# Fitting an antibody to a charged, partly hydrophobic site on an ATPase domain

A surface that mixes charged and oily side chains poses a double problem: a binder must cover the hydrophobic patches while compensating any charges it takes out of water. This site, on an ATP-binding region ATPase domain protein from Isoptericola, presented both kinds of side chain on helices beside a glycine-rich loop.

Target sequence: MTLLEAAPPAELTEVEAWTVCGVDDVAHVRARLEDALAAAPGGRVLDAKARDRIILVASELATNAVRHGSQPVTLRLLGHGSTFVVDVVDHRPDAPPVVGTAGAGTGGFGLILAARAAKGLGWFRAQGAKHVWAQFA

Starting antibody Fv: VH: QVQLQESGPGLVKPSETLSLTCAVSGYSISSDDSWGWIRQPPGKGLEWIGSILDLGVTFYNPSLKSRVTISVDTSKNQFSLKLSSVTAADTAVYYCAGIDDEILELANWGQGTLVTVSS VL: QSVLTQPPSVSAAPGQKVTISCSGSSSEIRYNFVSWYQQLPGTAPKLLIYDDDERPSGIPDRFSGSKSGTSATLGITGLQTGDEADYYCGTSLGSANPVFGGGTKLEIK

Folding the sequences together gives this model.
């Protein structure tokens, strides 16, 4: 699976961001992301299925960054209207996003699920960091 | 119309390697195509064995993963399954299938072939 | 490896409606894509429903899927004797741990 090397749409505003310190922290960040989506201006338009898919993809991208990237790892929620982007930042810009090469339980599955669940999926490098992002709506 | 047909030995001895081939007809396969293997022990339910997705990325059932290899041979228009160190528990009907890349689901199935593991 | 929970069997008369349930963990059901397969006697499975509630081309709309929380449901209306089969739910092949349900035998009186 080949990810698009590009920045996400430029019109988006950061709704909230969280540091992800390790795999154990992903569940706590997922709960905060759920709250942020419920509170965001465009988030009330999303049905439960759409919100669950954003949370799924965010969890998978964050896990991938913790396992294959370098700390600090940040999960960002960006939004404008009913459009949301999950942007996961790590500090290993010379290591492109890893596609899963083994069975269940590897972080690489997240990119495959993200490609199915998201409207857009990409990555880019900026100022010593790597961004892997997924767009919804 | 795309058709899939499993082939291989119907009887395999314990500790040996089960090898199956799936021939694809009505369609020229490429590295962009995705394929899967599923098995069903007699009278029991379905079990996913593994998949090979576009770009050659493989995913295997964790309970089997150390014993499974899936590969594609585009020059022969076929893909294959190898399952090493078999036991009687590996007796099943084996299905090959095509995966629809847009939905990541098993869209086209072969007819299945019974493989018996017996000493 | 876990197996999604389905009732072993359901039965109904021709023309009636039936539902078949499929349950599992949040990671298997809520935060995943659920599919349904029909296996007629002596045949290979056939995809009925994907992405929780979408039908492939050629599947009639009397087959439906839905999902709520950790439970997914296959609905079949206007039951025909040809619907007598085993039905399996499954999770997406792109998920970290794709699994099938144990299967439900649909018996038509």
């Amino acid at each position: 699976m080949t990810l698009l090397e590009a920045a996400p749409p430029a019109e988006l505003t950061e709704v909230e961001a969280w540091t992800v310190c390790g795999v154990d922290d992903v569940a706590h960040v997922r709960a905060r992301l759920e709250d942020a989506l419920a509170a965001a201006p465009g988030g009330r338009v999303l049905d439960a299925k759409a919100r669950d898919r954003i949370i799924l993809v965010a969890s998978e991208l964050a896990t991938n960054a913790v396992r294959h990237g370098s700390q600090p790892v940040t999960l960002r929620l960006l939004g404008h209207g009913s459009t949301f982007v999950v942007d996961v930042v790590d500090h290993r810009p010379d290591a492109p996003p890893v596609v899963g090469t083994a069975g269940a339980g590897t972080g690489g599955f997240g990119l495959i699920l993200a490609a199915r669940a998201a409207k857009g999926l990409g990555w880019f490098r900026a100022q010593g960091a790597k961004h892997v992002w997924a767009q919804f709506a | 119309q795309v058709q899939l047909q499993e082939s291989g030995p119907g009887l395999v001895k314990p500790s040996e390697t089960l090898s199956l081939t799936c021939a694809v007809s009505g369609y020229s396969i490429s590295s962009d195509d995705s394929w899967g293997w599923i098995r069903q022990p007699p009278g029991k339910g379905l079990e996913w064995i593994g998949s090979i997705l576009d770009l050659g990325v493989t995913f295997y059932n964790p309970s089997l993963k150390s014993r499974v290899t899936i590969s594609v041979d585009t020059s022969k228009n076929q893909f294959s399954l190898k399952l090493s160190s078999v036991t009687a528990a590996d007796t099943a009907v084996y299905y090959c299938a095509g995966i629809d890349d847009e939905i990541l689901e098993l869209a086209n199935w072969g007819q299945g072939t019974l493989v018996t593991v017996s000493s | 490896q876990s197996v999604l929970t389905q009732p072993p069997s359901v039965s109904a008369a021709p023309g009636q409606k039936v539902t078949i349930s499929c349950s599992g963990s949040s990671s298997e059901i809520r935060y995943n894509f659920v599919s349904w397969y029909q296996q007629l006697p002596g045949t290979a499975p056939k995809l009925l429903i994907y992405d929780d509630d979408e039908r492939p081309s050629g599947i009639p709309d009397r087959f439906s899927g839905s999902k709520s929380g950790t439970s997914a449901t296959l609905g079949i209306t206007g039951l025909q004797t040809g619907d007598e089969a085993d039905y399996y739910c499954g999770t997406s092949l792109g998920s970290a741990n794709p699994v099938f349900g144990g299967g439900t035998k649909l018996e038509i009186k």

Every structure described here, and every gain or loss, was a computational estimate and not a measurement. Residues are numbered sequentially along each chain, not by an antibody scheme.

In the starting model, light-chain D51 and D53 formed salt bridges with target R53 and K49, respectively, and light-chain R30 paired with target E34 and D52. Light-chain Y31 and F33 lay against the helices, while heavy-chain L104 and E105 met target R116. Each mutant was built on the running best and compared with it.

## Heavy-chain F59Y, L104P and E105G with light-chain S95Y

This mutant was a poorer predicted binder than the starting design, and it could not be placed reliably on the target. In CDR-H3, heavy-chain L104 had rested against target R116 while E105 balanced that arginine's charge. Losing both side chains was a plausible cost, although the four substitutions could not be judged separately.

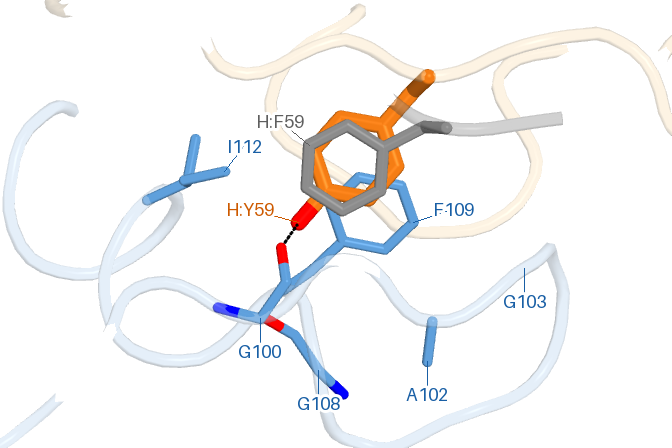
Heavy-chain F59Y near target G100, F109 and I112, with the old side chain gray, the new one orange and target residues blue. Each close-up shows one of several predicted models, with close polar atoms joined by dashes; the text goes by what most predictions agree on, which may be fewer bonds.

## Light-chain G94N

Light-chain G94N gave a poorer predicted binder, so the starting design stayed. This CDR-L3 glycine had only grazed target F109, I112 and L113. A larger, polar residue may have fitted awkwardly beside that hydrophobic patch, but there was no dependable model of the complex to show it.

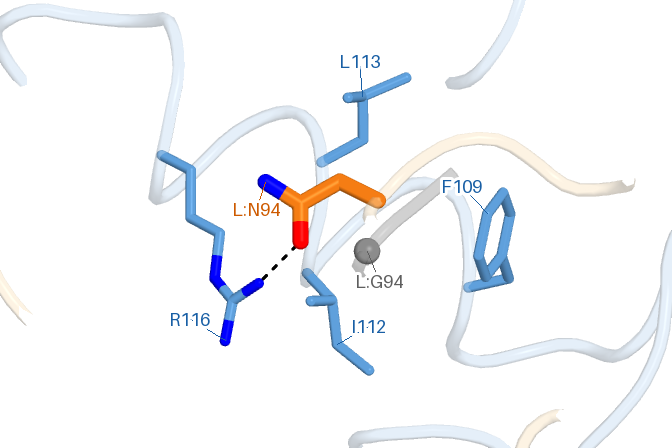
Light-chain G94N beside target F109, I112, L113 and R116.

## Heavy-chain F59Y and L104F with light-chain N32G and A96G

Together these substitutions made a better predicted binder, which became the running best. Heavy-chain F104 kept the contact with target R116, offering a flat ring of the kind that often suits arginine. In CDR-H2, heavy-chain Y59 lay against target G103, whereas phenylalanine had met G100, F109 and I112. Light-chain G32 still brushed target R53, and light-chain G96 gave up alanine's contact with target F109. No single substitution could be given the credit.

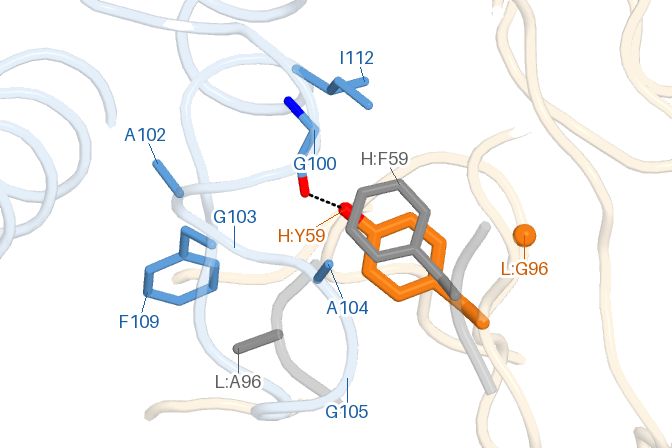
Heavy-chain F59Y and light-chain A96G near target G100, G103, F109 and I112.

## Light-chain G94N on the new background

Tried again, light-chain G94N produced a poorer predicted binder. The asparagine reached target L113 and R116, and new contacts appeared elsewhere, including a backbone hydrogen bond between heavy-chain D101 and target R116. However, that arginine lost its salt bridge to heavy-chain E105 and its contact with light-chain F33. The added interactions apparently counted for less than those they displaced.

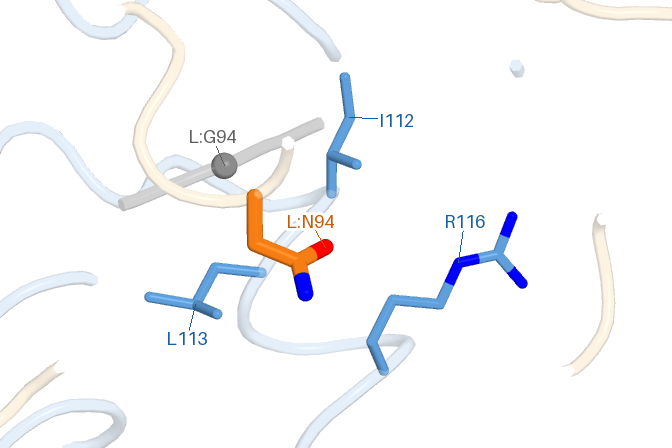
Light-chain G94N with target I112, L113 and R116.

## Heavy-chain F104G

The heavy-chain F104G mutant was a poorer predicted binder, with no trustworthy bound arrangement. Glycine removed the ring that had covered target R116 and may also have loosened CDR-H3.

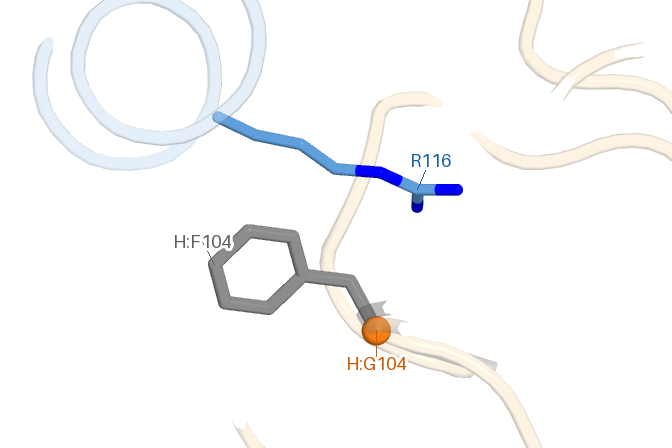
Heavy-chain F104G beside target R116.

## Heavy-chain A107L with light-chain L93D

This pair yielded a better predicted binder and was carried forward. Neither new side chain touched the target consistently, and the contact between light-chain L93 and target F109 disappeared. Elsewhere, light-chain G32 gained a backbone hydrogen bond to target R53, and light-chain D52 settled against target K49. The benefit may therefore have been indirect, through the seating of the loops.

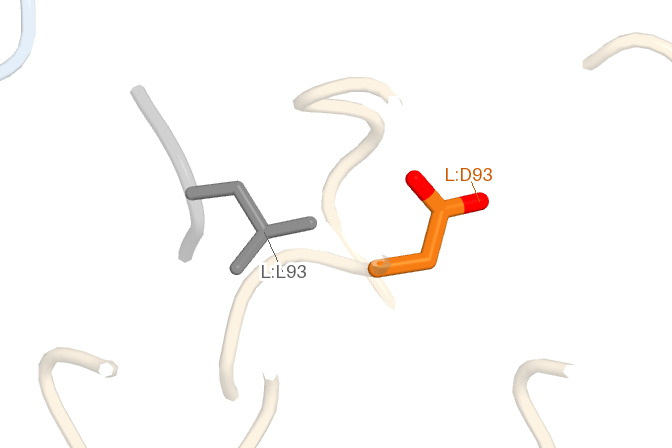
Light-chain L93D, with the earlier binder overlaid on the mutant's pose and no target residue near enough to draw.

## Heavy-chain F104V

With heavy-chain F104V, the antibody was a poorer predicted binder. Valine still touched target R116, but the backbone hydrogen bond that F104 had by then made to it was gone. The binder shifted, and new contacts, such as heavy-chain L53 with target F109, did not compensate. As with glycine, a smaller side chain seemed to support the arginine less well.

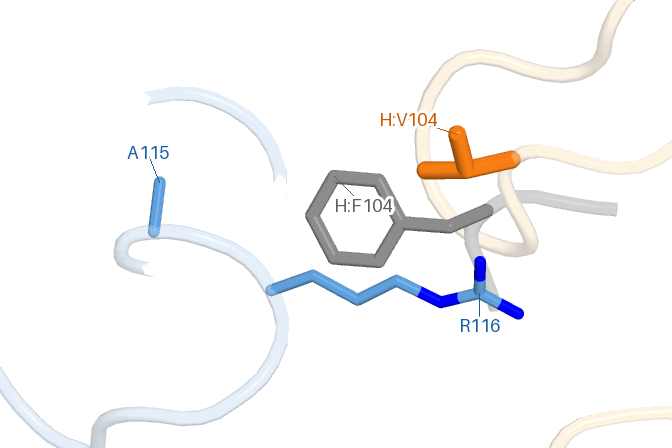
Heavy-chain F104V near target A115 and R116.

## Light-chain G32I

Light-chain G32I made a far poorer predicted binder, whose position on the target was unresolved. This CDR-L1 glycine had formed a backbone hydrogen bond with target R53. Isoleucine branches close to the main chain and may have obstructed that approach or strained the loop.

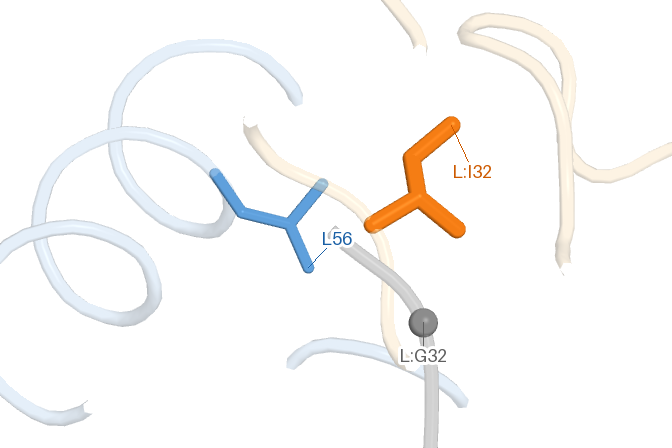
Light-chain G32I beside target L56.

## Light-chain D51G

A far poorer predicted binder also resulted from light-chain D51G. The CDR-L2 aspartate had bridged the positive charges of target K49 and R53 and made a backbone hydrogen bond to K49. No convincing complex emerged without it, suggesting that its carboxylate was an anchor.

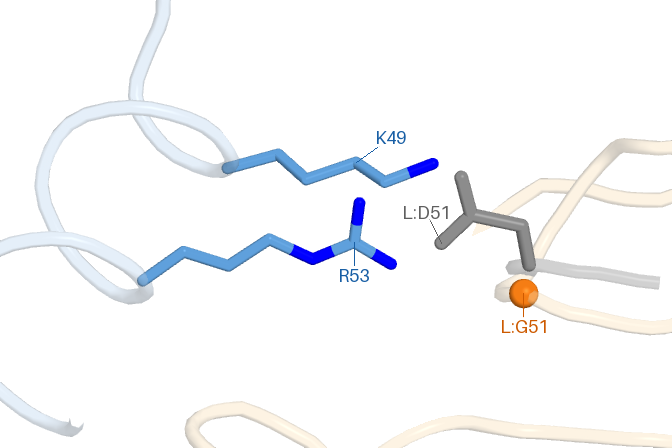
Light-chain D51G with target K49 and R53.

## Light-chain G32Y and G96R

This double mutant was a poorer predicted binder. Light-chain Y32 leaned on target L56 in place of the backbone hydrogen bond to R53, and light-chain D52 lost a salt bridge with target K49. Light-chain R96, like the glycine before it, only skimmed target F109. Trading polar interactions for hydrophobic contact seemed unfavorable here, though the added positive charge could also have contributed.

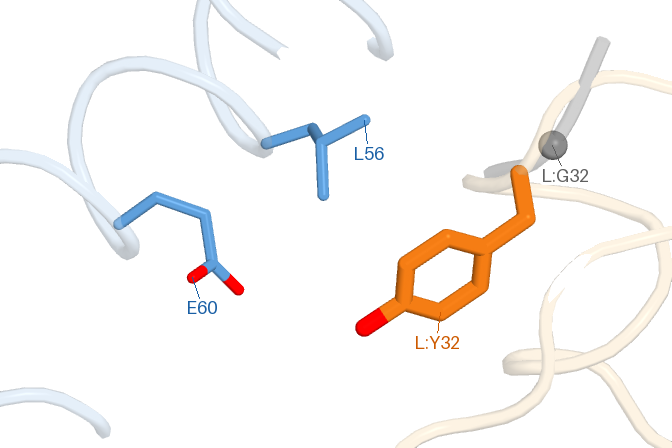
Light-chain G32Y near target L56 and E60.

## Light-chain E28L and G94N

Combining light-chain E28L and G94N gave a better predicted binder and a new running best. Neither position held a steady contact with the target before or after, so the contacts did not explain the gain. G94N alone had been unfavorable twice, and the difference could have come from E28L, the changed background or their combination.

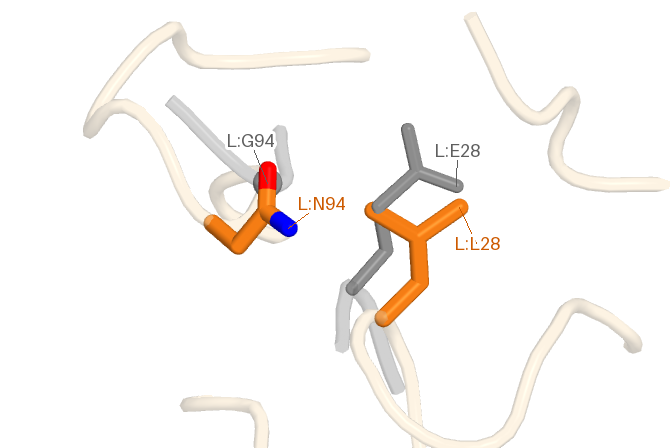
Light-chain G94N and E28L, with no target residue within drawing distance.

## Light-chain R30G and G32P

These substitutions left a far poorer predicted binder that could not be positioned with confidence. R30G removed the light-chain charge that had paired with target E34 and D52. G32P constrained the backbone just where it had hydrogen-bonded to target R53. Either change could have unseated CDR-L1.

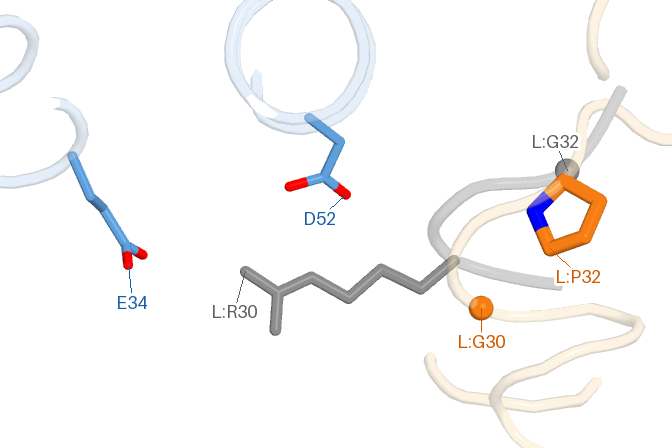
Light-chain R30G and G32P with target E34 and D52.

## Light-chain R30N and D51E

The mutant carrying light-chain R30N and D51E was a far poorer predicted binder, again without a reliable complex. Neutral asparagine could not replace the salt bridges to target E34 and D52. Glutamate kept its negative charge, but its extra length may have misaligned it with target K49 and R53. The pairing left open whether D51E alone would be tolerated.

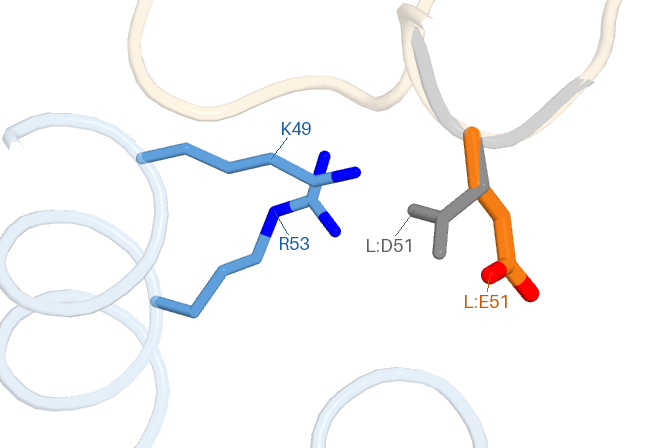
Light-chain D51E near target K49 and R53, with the mutant overlaid on the earlier design's pose.

## Heavy-chain V57L and Y59K

Heavy-chain V57L with Y59K was a poorer predicted binder. Leucine preserved the contact with target T101. Lysine still reached target F109 but lacked tyrosine's contacts with G103 and A104, and heavy-chain L55 parted from target M1. A broad ring may have suited the glycine-rich loop better than a flexible, charged chain, although Y59K was not tested alone.

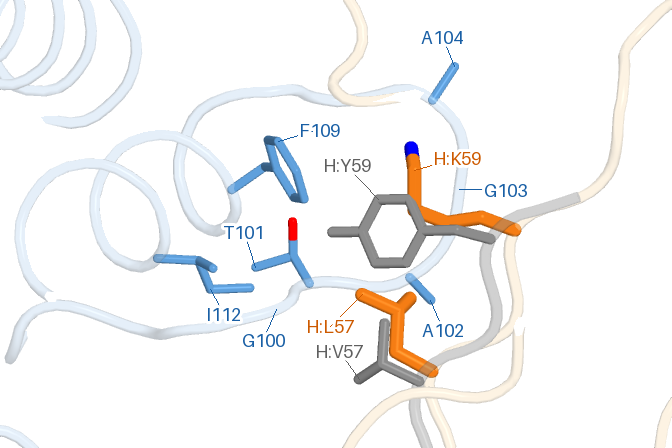
Heavy-chain Y59K and V57L near target T101, G103, A104 and F109.

## Light-chain P98V

Light-chain P98V produced a better predicted binder and was kept. Neither residue made a lasting contact with the target, so the interface offered no direct explanation. Removing proline's backbone restraint may have let CDR-L3 settle differently.

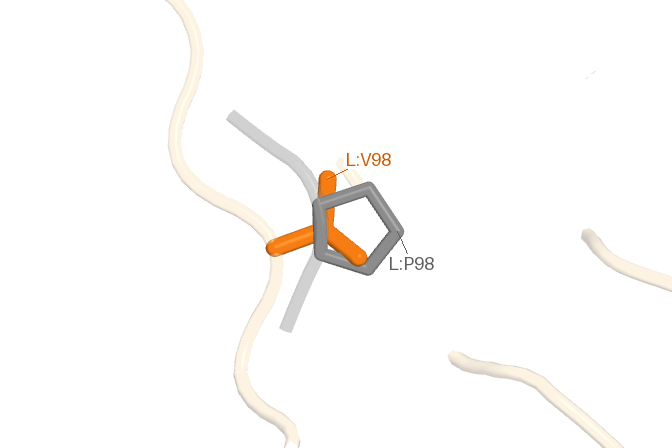
Light-chain P98V, with no target residue close enough to show.

## Light-chain D51P

Light-chain D51P turned the running best into a far poorer predicted binder, with no credible placement, and was discarded. Like glycine, proline lacked the carboxylate that had joined target K49 and R53. Large losses with both a flexible and a rigid replacement pointed to the missing aspartate side chain as the shared cause.

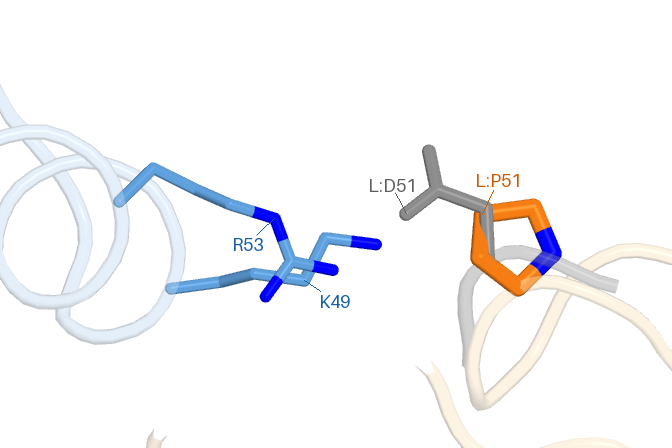
Light-chain D51P beside target K49 and R53.

## The final design

The overall best was the mutant that added light-chain P98V. It also carried heavy-chain F59Y, L104F and A107L and light-chain E28L, N32G, L93D, G94N and A96G. It was a far better predicted binder than the start, and its interface was modelled with confidence.

Final sequence: VH: QVQLQESGPGLVKPSETLSLTCAVSGYSISSDDSWGWIRQPPGKGLEWIGSILDLGVTYYNPSLKSRVTISVDTSKNQFSLKLSSVTAADTAVYYCAGIDDEIFELLNWGQGTLVTVSS VL: QSVLTQPPSVSAAPGQKVTISCSGSSSLIRYGFVSWYQQLPGTAPKLLIYDDDERPSGIPDRFSGSKSGTSATLGITGLQTGDEADYYCGTSDNSGNVVFGGGTKLEIK

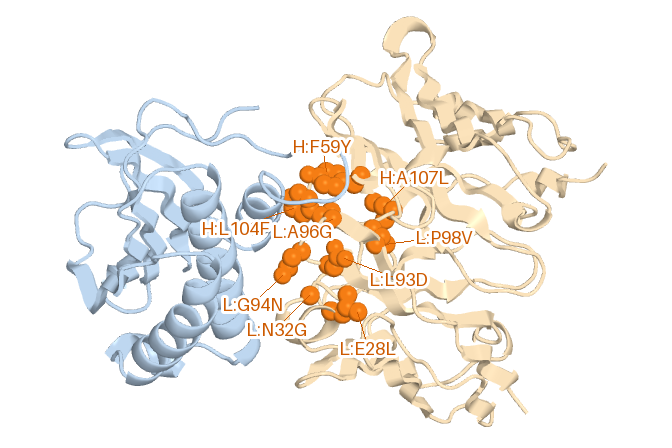
The whole final complex, with the target pale blue, the binder pale orange and side chains that differ from the start as orange spheres.

## What this target wanted from a binder

The predictions favored matched charges around an aromatic core. Light-chain D51, supported by its neighbors D52 and D53, supplied negative charge to target K49 and R53. Light-chain R30 answered target E34 and D52, and heavy-chain E105 paired with target R116. Light-chain Y31 and F33 covered the helices around target L56, though neither was varied.

They also favored a large hydrophobic side chain, here phenylalanine, at heavy-chain 104 against target R116, and glycine at light-chain 32 for a close approach to target R53. An aromatic residue at heavy-chain 59 had more tentative support. Further predicted gains came from positions with little direct contact, notably in CDR-L3.

The changes to avoid, on these predictions, were removing the charge at light-chain 51 and probably 30, shrinking heavy-chain 104, placing bulk or proline at light-chain 32, and adding contacts at the expense of existing salt bridges.